Client: The target is an ORC1/DEAH AAA+ ATPase domain-containing protein from Haloferacales, possibly just one domain of it, and the design is a 75-residue minibinder.

Target: MTMQAYHTVVTGDSGGGKTTLLREMQAEFPGLSIWVNFTNTDGITGRDLDDAATVRSVGEARASDATRLNWVTDSPLETARQARTVAHEYHEATGFPTQVIFDEAQNVLPDGEVESDNPVKRMLHEDRDKGLKVVIATQDPSDLDYTPIKQCKFWVWVGEWAVFHDGFLRYFSIPRDDLPTEPYQYVVFDKRMNVLHRAETQEAYA

Starting design: MSMIKKAIKQLKFAIKHRDFDVEQFVKSAKKIAKQVGPSDREEFIEVLEILEEVLEKNNPMQSPEIRELLEELKR

The two are predicted to dock like this:
């Protein structure tokens, strides 16, 4: 079973390997992968990987022949709308799946009432049947609107957990005994918090 | 136009990784073949030849579909 088939939540503390895992997920995705990058993260292009490019506009995204896009933006919701359009265009033309990645997803899906026209909410609720897979990542999922999170089939924890996570782990019923004990290790859970997979991130993406 | 170039690169990616959904990639190759223009045709043919060779070894039931595409593209 691959995480590539369904929407995924990725959680983990800063410095535990979350960004490394996201780079790996983008690099290994069997389709067009778009990282909506509104943070100071280098994305995939800092890894000198084949077929990756940084873009800063929908025009550049369309013109690039790369399949791993680091889309740098100051306007993450508008960029999410544009990335959704590019993803749909690519899938319609080619049949390949598409992936859109949001690190620090609280900036596009904040806790509270997210508007019905929010493009990330729309992707999560509507676009699985159009071959679009969303990856939402955060240090603290309680910072996110709970309703769109329900659309994710897989929950990934990356790196060590700390005592201050305990309330959050209990709230989401995430089993502490199954969590990683070292940085760059990760565990994949299903919605019922069964362990599906354990692995380590690859050093090439660190 | 650039969607087709991306898609050709995606096929190259699949060949390198060997862990790809064969049925999905064959279907995508067929969609690309309907849209590939003269400037991308030679590159696409080269990629399909490698894909056909990989499928012959690992998924022989599906390699004839790629061979048929190659015959059509080379005419």

How does it sit?

Consultant: Two binder helices make most of the contact. Helix 1 runs past the target's Arg62 to Thr67 stretch, Tyr90 and Pro30, with Asp50 and Asp51 alongside. Helix 2 lies against target residues Glu92 to Phe96, where a helix ends in a loop. All structures and binding outcomes here are predictions from computer models, not measurements.

Client: Each trial builds on the baseline, the best design so far. Binder Phe13, in helix 1, rests against target Glu28, Phe29 and Arg68. Is Phe13Met likely to harm binding?

Consultant: No, it is likely neutral, so the baseline stays. Methionine lies against target Asp50 and Asp51 instead, apparently an even trade.

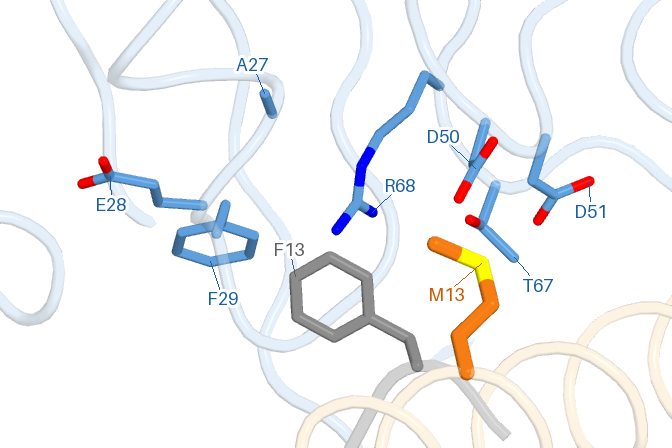
Phe13Met near target Glu28, Phe29, Asp50, Asp51 and Arg68, with the old side chain gray, the new one orange and target residues blue. In every panel, a dashed line is a polar contact in that particular model; the text follows the consensus of the predictions, so the two can differ.

Client: Binder Ala7, in helix 1, touches target Thr94 and Phe96. What is the impact of Ala7Gly?

Consultant: Predicted binding strength increases, and Gly7 joins the baseline. Glycine only grazes target Tyr90, Thr94 and Phe96, while binder Met3 gains contact with target Arg62. Removing the methyl group may let the helix settle more comfortably.

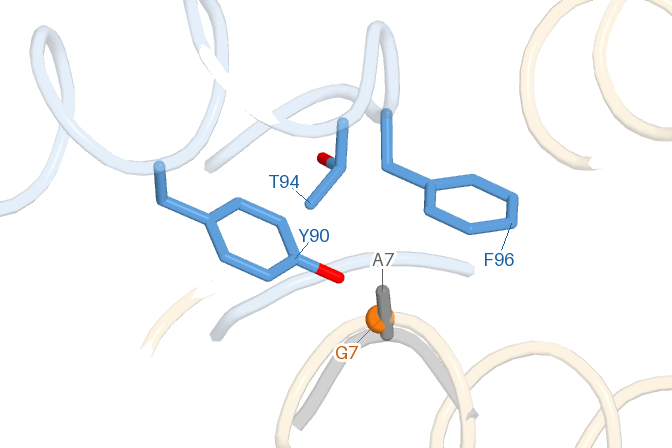
Ala7Gly beside target Tyr90, Thr94 and Phe96.

Client: Binder Lys6, in helix 1, touches target Leu32, Asp65 and Tyr90 and hydrogen-bonds to the backbone of Ala61, Ser64 and Ala66. Would Lys6Leu be a step backward?

Consultant: Yes, predicted binding worsens, so Lys6 stays. Leucine contacts target Asp65, Ala66, Thr67 and Tyr90, but has no amino group to offer backbone oxygens. Losing those bonds probably explains the decline.

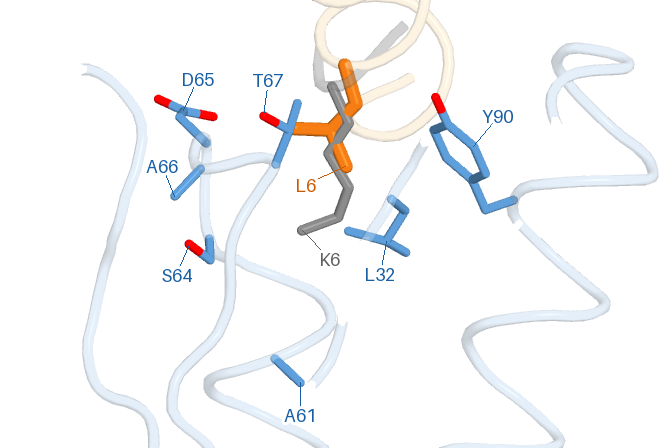
Lys6Leu among target Leu32, Ala61, Ser64, Asp65, Ala66 and Tyr90.

Client: In binder helix 1, Lys9 lies against target Asp51 and Asp65, while Ala14 has no steady contact. Are Lys9Arg and Ala14Asn together likely to be harmful?

Consultant: No, they are likely beneficial, and both enter the baseline. Arg9 forms a salt bridge with target Asp51 and still touches Asp65. Asn14 meets target Pro30 and hydrogen-bonds to its backbone. Either new polar contact could be responsible.

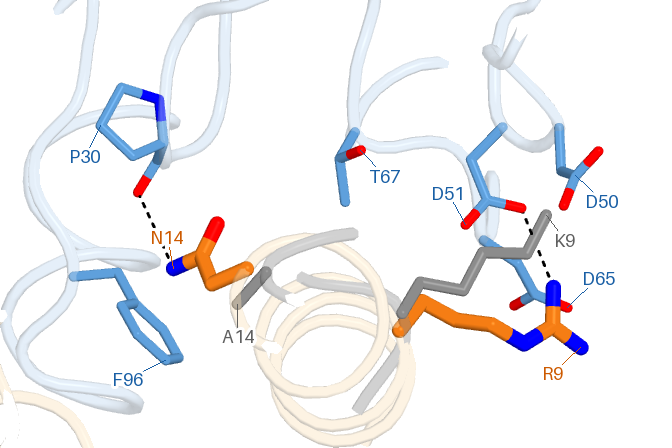
Lys9Arg and Ala14Asn with target Pro30, Asp51 and Asp65.

Client: Binder Lys6 bonds to the target backbone at Ala61 and Ser64, and Gln35, in helix 2, does so at Ala93. How do Lys6Tyr and Gln35Leu together affect binding?

Consultant: Predicted binding strength falls sharply, and neither is kept. No reliable bound arrangement emerges, so the new contacts are unknown. A bulky ring replacing the lysine is a plausible cause, but the two changes cannot be separated.

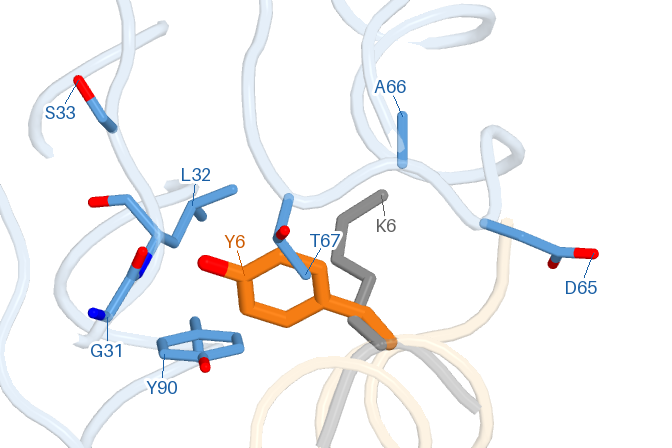
Lys6Tyr laid onto the baseline's pose, near target Leu32, Asp65, Ala66 and Tyr90.

Client: Would Gln35Asn alone, shortening the binder side chain that reaches target Ala93, be a step backward?

Consultant: No, the prediction is more like standing still, and Gln35 remains. Asparagine makes no lasting contact, which suggests that this hydrogen bond contributes little.

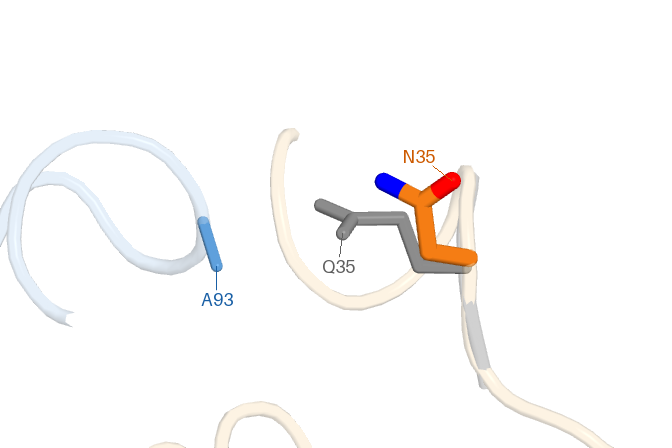
Gln35Asn near target Ala93.

Client: Binder Lys31, in helix 2, bonds to the backbone of target Glu92 and lies along Thr94 and Gly95. Is Lys31Asn likely to hurt?

Consultant: Yes, it is likely harmful, and is dropped. Asparagine only brushes target Ala93, Thr94 and Gly95, and the bond disappears. Lysine's reach and positive charge probably suit the end of this target helix, where backbone oxygens are exposed.

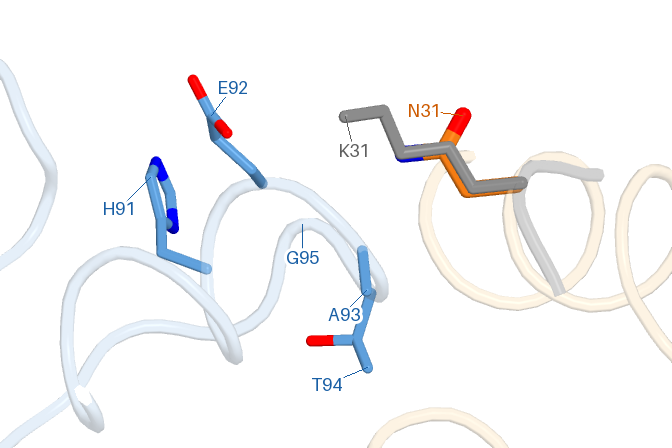
Lys31Asn beside target Glu92, Ala93, Thr94 and Gly95.

Client: Binder Met3, in helix 1, contacts target Arg62, Val86, Glu89 and Tyr90. What is the impact of Met3Ala with Lys31Tyr, which again replaces the partner of target Glu92?

Consultant: Computed binding strength decreases, so the baseline holds. Ala3 hardly reaches the target. Tyr31 rests on target Ala93, Thr94 and Gly95 without bonding to Glu92. The lost packing, the lost bond or both could matter.

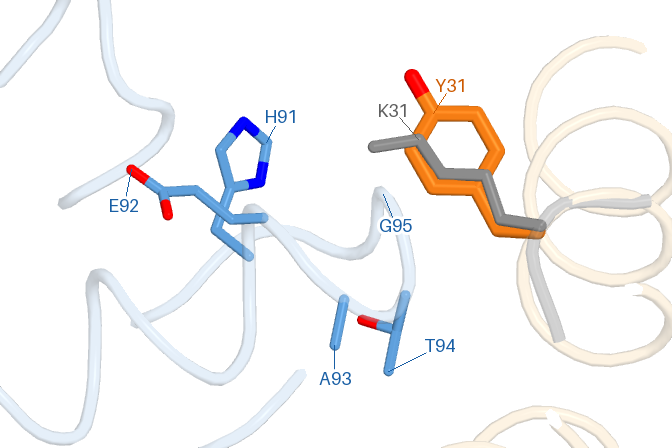
Lys31Tyr beside target Glu92, Ala93, Thr94 and Gly95.

Client: Binder Lys5, in helix 1, touches target Asp65. Would Lys5Glu set the design back?

Consultant: No, predicted binding stays about level, and the change is not adopted. Glutamate has no stable contact with the target. Since reversing the charge is tolerated, the lysine's contact seems dispensable.

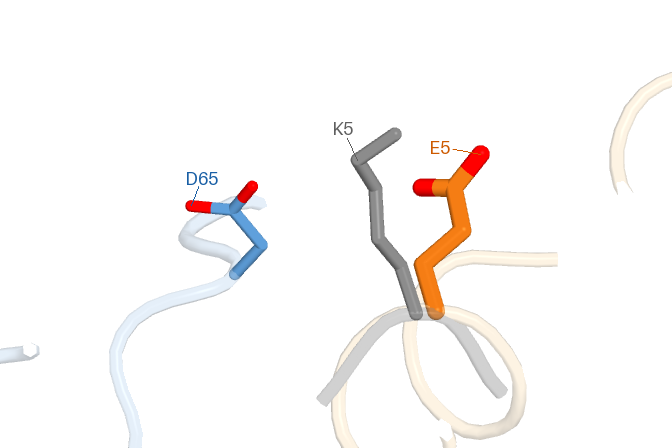
Lys5Glu near target Asp65.

Client: Binder Lys6 bonds to the target backbone, and Gly7 sits just off target Tyr90, Thr94 and Phe96. Are Lys6Glu and Gly7Ile together likely to be harmful?

Consultant: Yes, likely very harmful, and both are discarded. No dependable pose is predicted. Glutamate would bring negative charge to backbone oxygens and target Asp65, while isoleucine could crowd a tight spot. Either might be enough.

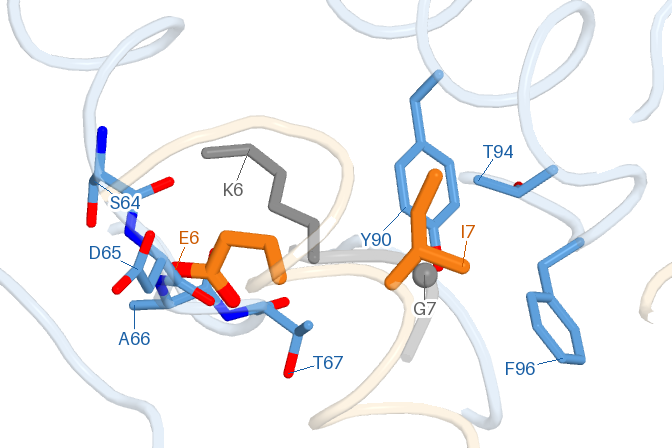
Lys6Glu and Gly7Ile laid onto the baseline's pose, near target Ser64, Asp65, Tyr90, Thr94 and Phe96.

Client: Binder Ser2, early in helix 1, bonds to the backbone of target Arg62, Ala63 and Ser64. What does Ser2Tyr do to binding?

Consultant: Predicted strength is essentially unaffected, so Ser2 stays. Tyrosine gives up those bonds and leans on target Arg62. The new packing may compensate, or the bonds may be worth little.

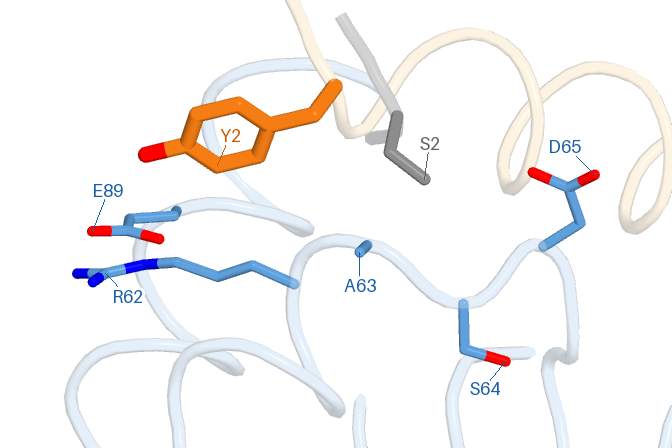
Ser2Tyr beside target Arg62, Ala63 and Ser64.

Client: Binder Gln10, in helix 1, touches target Pro30, Gly31, Thr67 and Phe96 and hydrogen-bonds to Arg68. Would Gln10Thr be a step backward?

Consultant: No, it is a large predicted step forward, and Thr10 joins the baseline. Threonine hydrogen-bonds to target Tyr90 and packs against Phe96. Binder Phe25 regains contact with that ring, Phe13 shifts toward target Asp50 and Asp51, and Asn14 loses its hydrogen bond. Gln10 also bonds to target Tyr90 in some earlier variants that bring no gain, so threonine's compact fit may matter more than the bond alone.

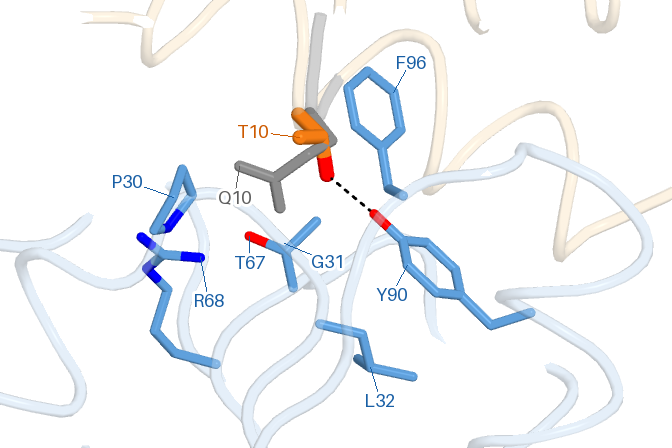
Gln10Thr among target Pro30, Gly31, Thr67, Arg68, Tyr90 and Phe96.

Client: Binder Lys5 still touches target Asp65. Is Lys5Ser likely to be harmful?

Consultant: No, it is likely neutral, and the baseline is unchanged. Serine keeps that contact, and binder Arg9 recovers a salt bridge to target Asp51. Position 5 again seems indifferent to charge.

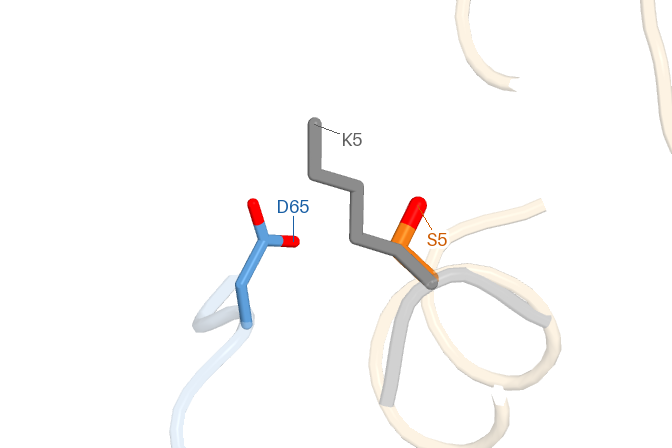
Lys5Ser near target Asp65.

Client: In binder helix 2, Gln24 touches target Phe96 and bonds to the backbone of Gly95, while Lys31 bonds to that of Glu92. What is the impact of Gln24Arg with Lys31Arg?

Consultant: Predicted binding strength decreases, so neither is kept. Arg24 stays against target Phe96 but loses the Gly95 bond. Arg31 bonds to the backbone of both target His91 and Glu92. The lost bond or the added bulk may outweigh that gain, but neither change is tested alone.

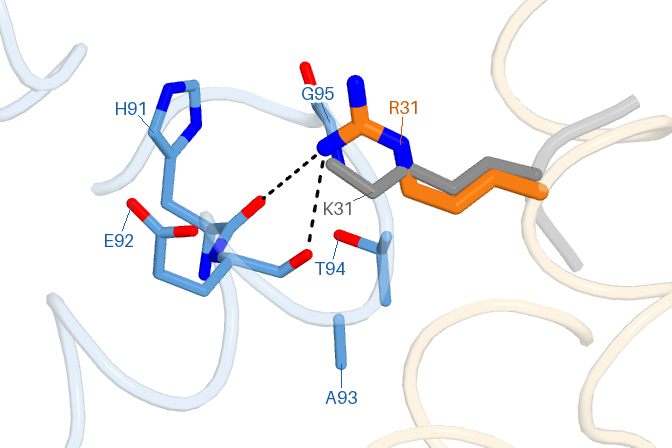
Lys31Arg beside target His91, Glu92, Ala93 and Thr94.

Client: Binder Phe13 now rests against target Asp50 and Asp51. Would Phe13Asn be a step backward?

Consultant: No, it is predicted to leave things much as they are, and Phe13 remains. Asparagine hydrogen-bonds to target Asp51. With methionine also tolerated earlier, this position appears not to need a ring.

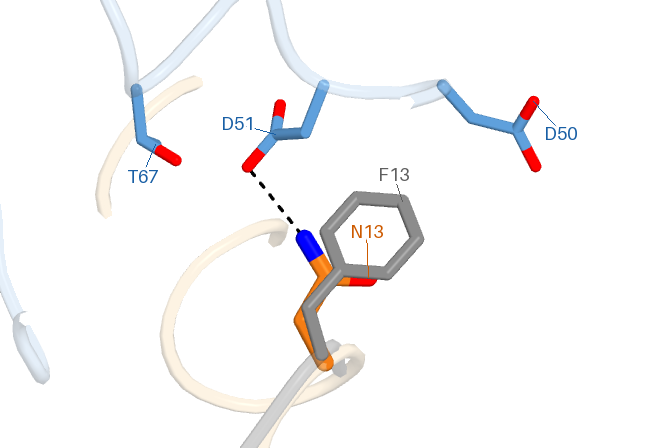
Phe13Asn near target Asp50 and Asp51.

Client: Binder Arg9 only skims target Asp65 and Thr67 in this baseline. Is Arg9Asp likely to harm binding?

Consultant: Yes, it is likely harmful, so Arg9 stays. Aspartate skims the same residues, so direct contact explains little. Repulsion from target Asp51 and Asp65 is plausible, and binder Phe13 also loses its contacts with target Asp50 and Asp51.

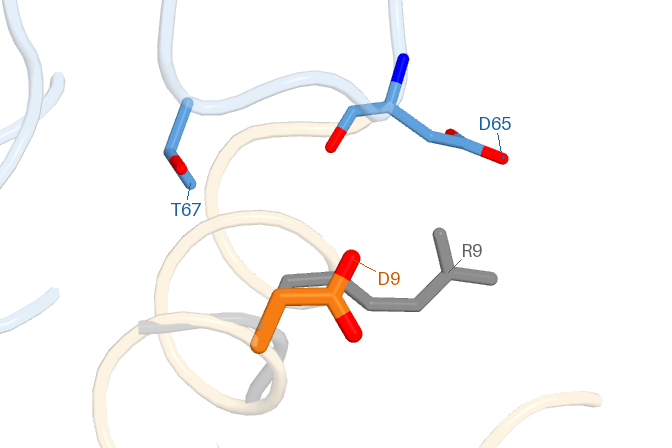
Arg9Asp near target Asp65 and Thr67.

Client: Binder Thr10 bonds to target Tyr90 and packs against Phe96. What is the impact of Thr10Pro?

Consultant: Predicted binding strength drops steeply, and the change is rejected. Proline still touches target Phe96 but cannot bond to Tyr90. It also lacks the backbone hydrogen a helix needs, so it may distort helix 1, where contacts shift at binder Ser2, Met3 and Lys6.

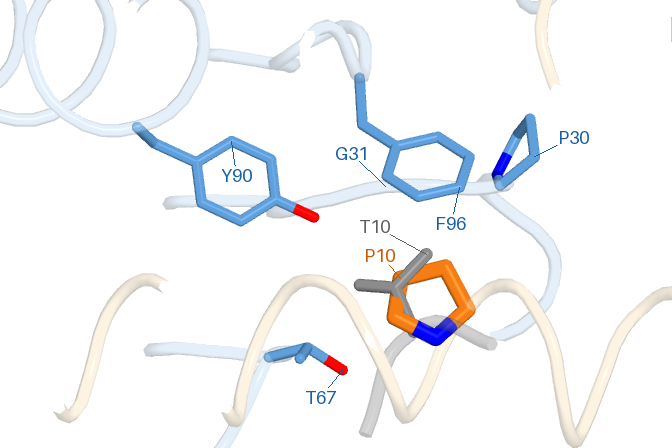
Thr10Pro beside target Tyr90 and Phe96.

Client: Which design is best overall?

Consultant: The one carrying Ala7Gly, Lys9Arg, Gln10Thr and Ala14Asn. It is predicted to bind far better than the start, with a confidently modelled interface.

Final design: MSMIKKGIRTLKFNIKHRDFDVEQFVKSAKKIAKQVGPSDREEFIEVLEILEEVLEKNNPMQSPEIRELLEELKR

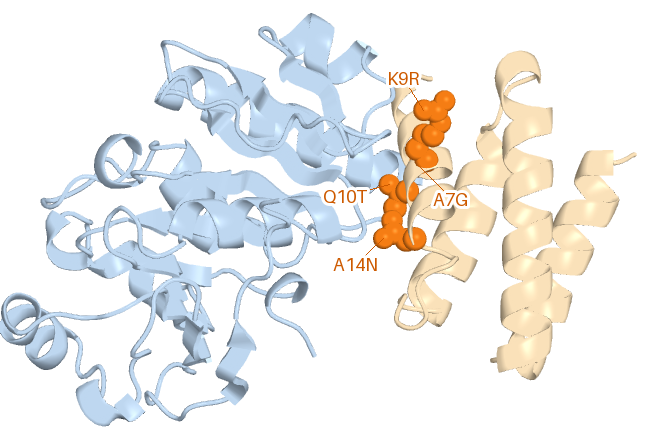
The whole final complex, with the target pale blue, the binder pale orange and side chains that differ from the start as orange spheres.

Client: What does this target want from a binder?

Consultant: The predictions favor compact residues facing target Tyr90 and Phe96: glycine at binder position 7 and, above all, threonine at 10. Binder Leu11, Gln24, Phe25 and Ser28 also surround target Phe96, though their individual worth is untested. Lysines are favored at binder positions 6 and 31, where they reach backbone oxygens around target Ala61 to Ala66 and at Glu92.

Arginine at binder position 9, near the target's aspartates, and asparagine at 14, against target Pro30, are favored as a pair. Binder Met3 and Gln24 are prudent to keep, although the evidence comes only from paired changes. Binder positions 2, 5, 13 and 35 tolerate the single changes tried.

The predictions argue against losing the binder's amino group at 6, a short side chain at 31, negative charge at 9, proline at 10 and, less certainly, bulk at 7.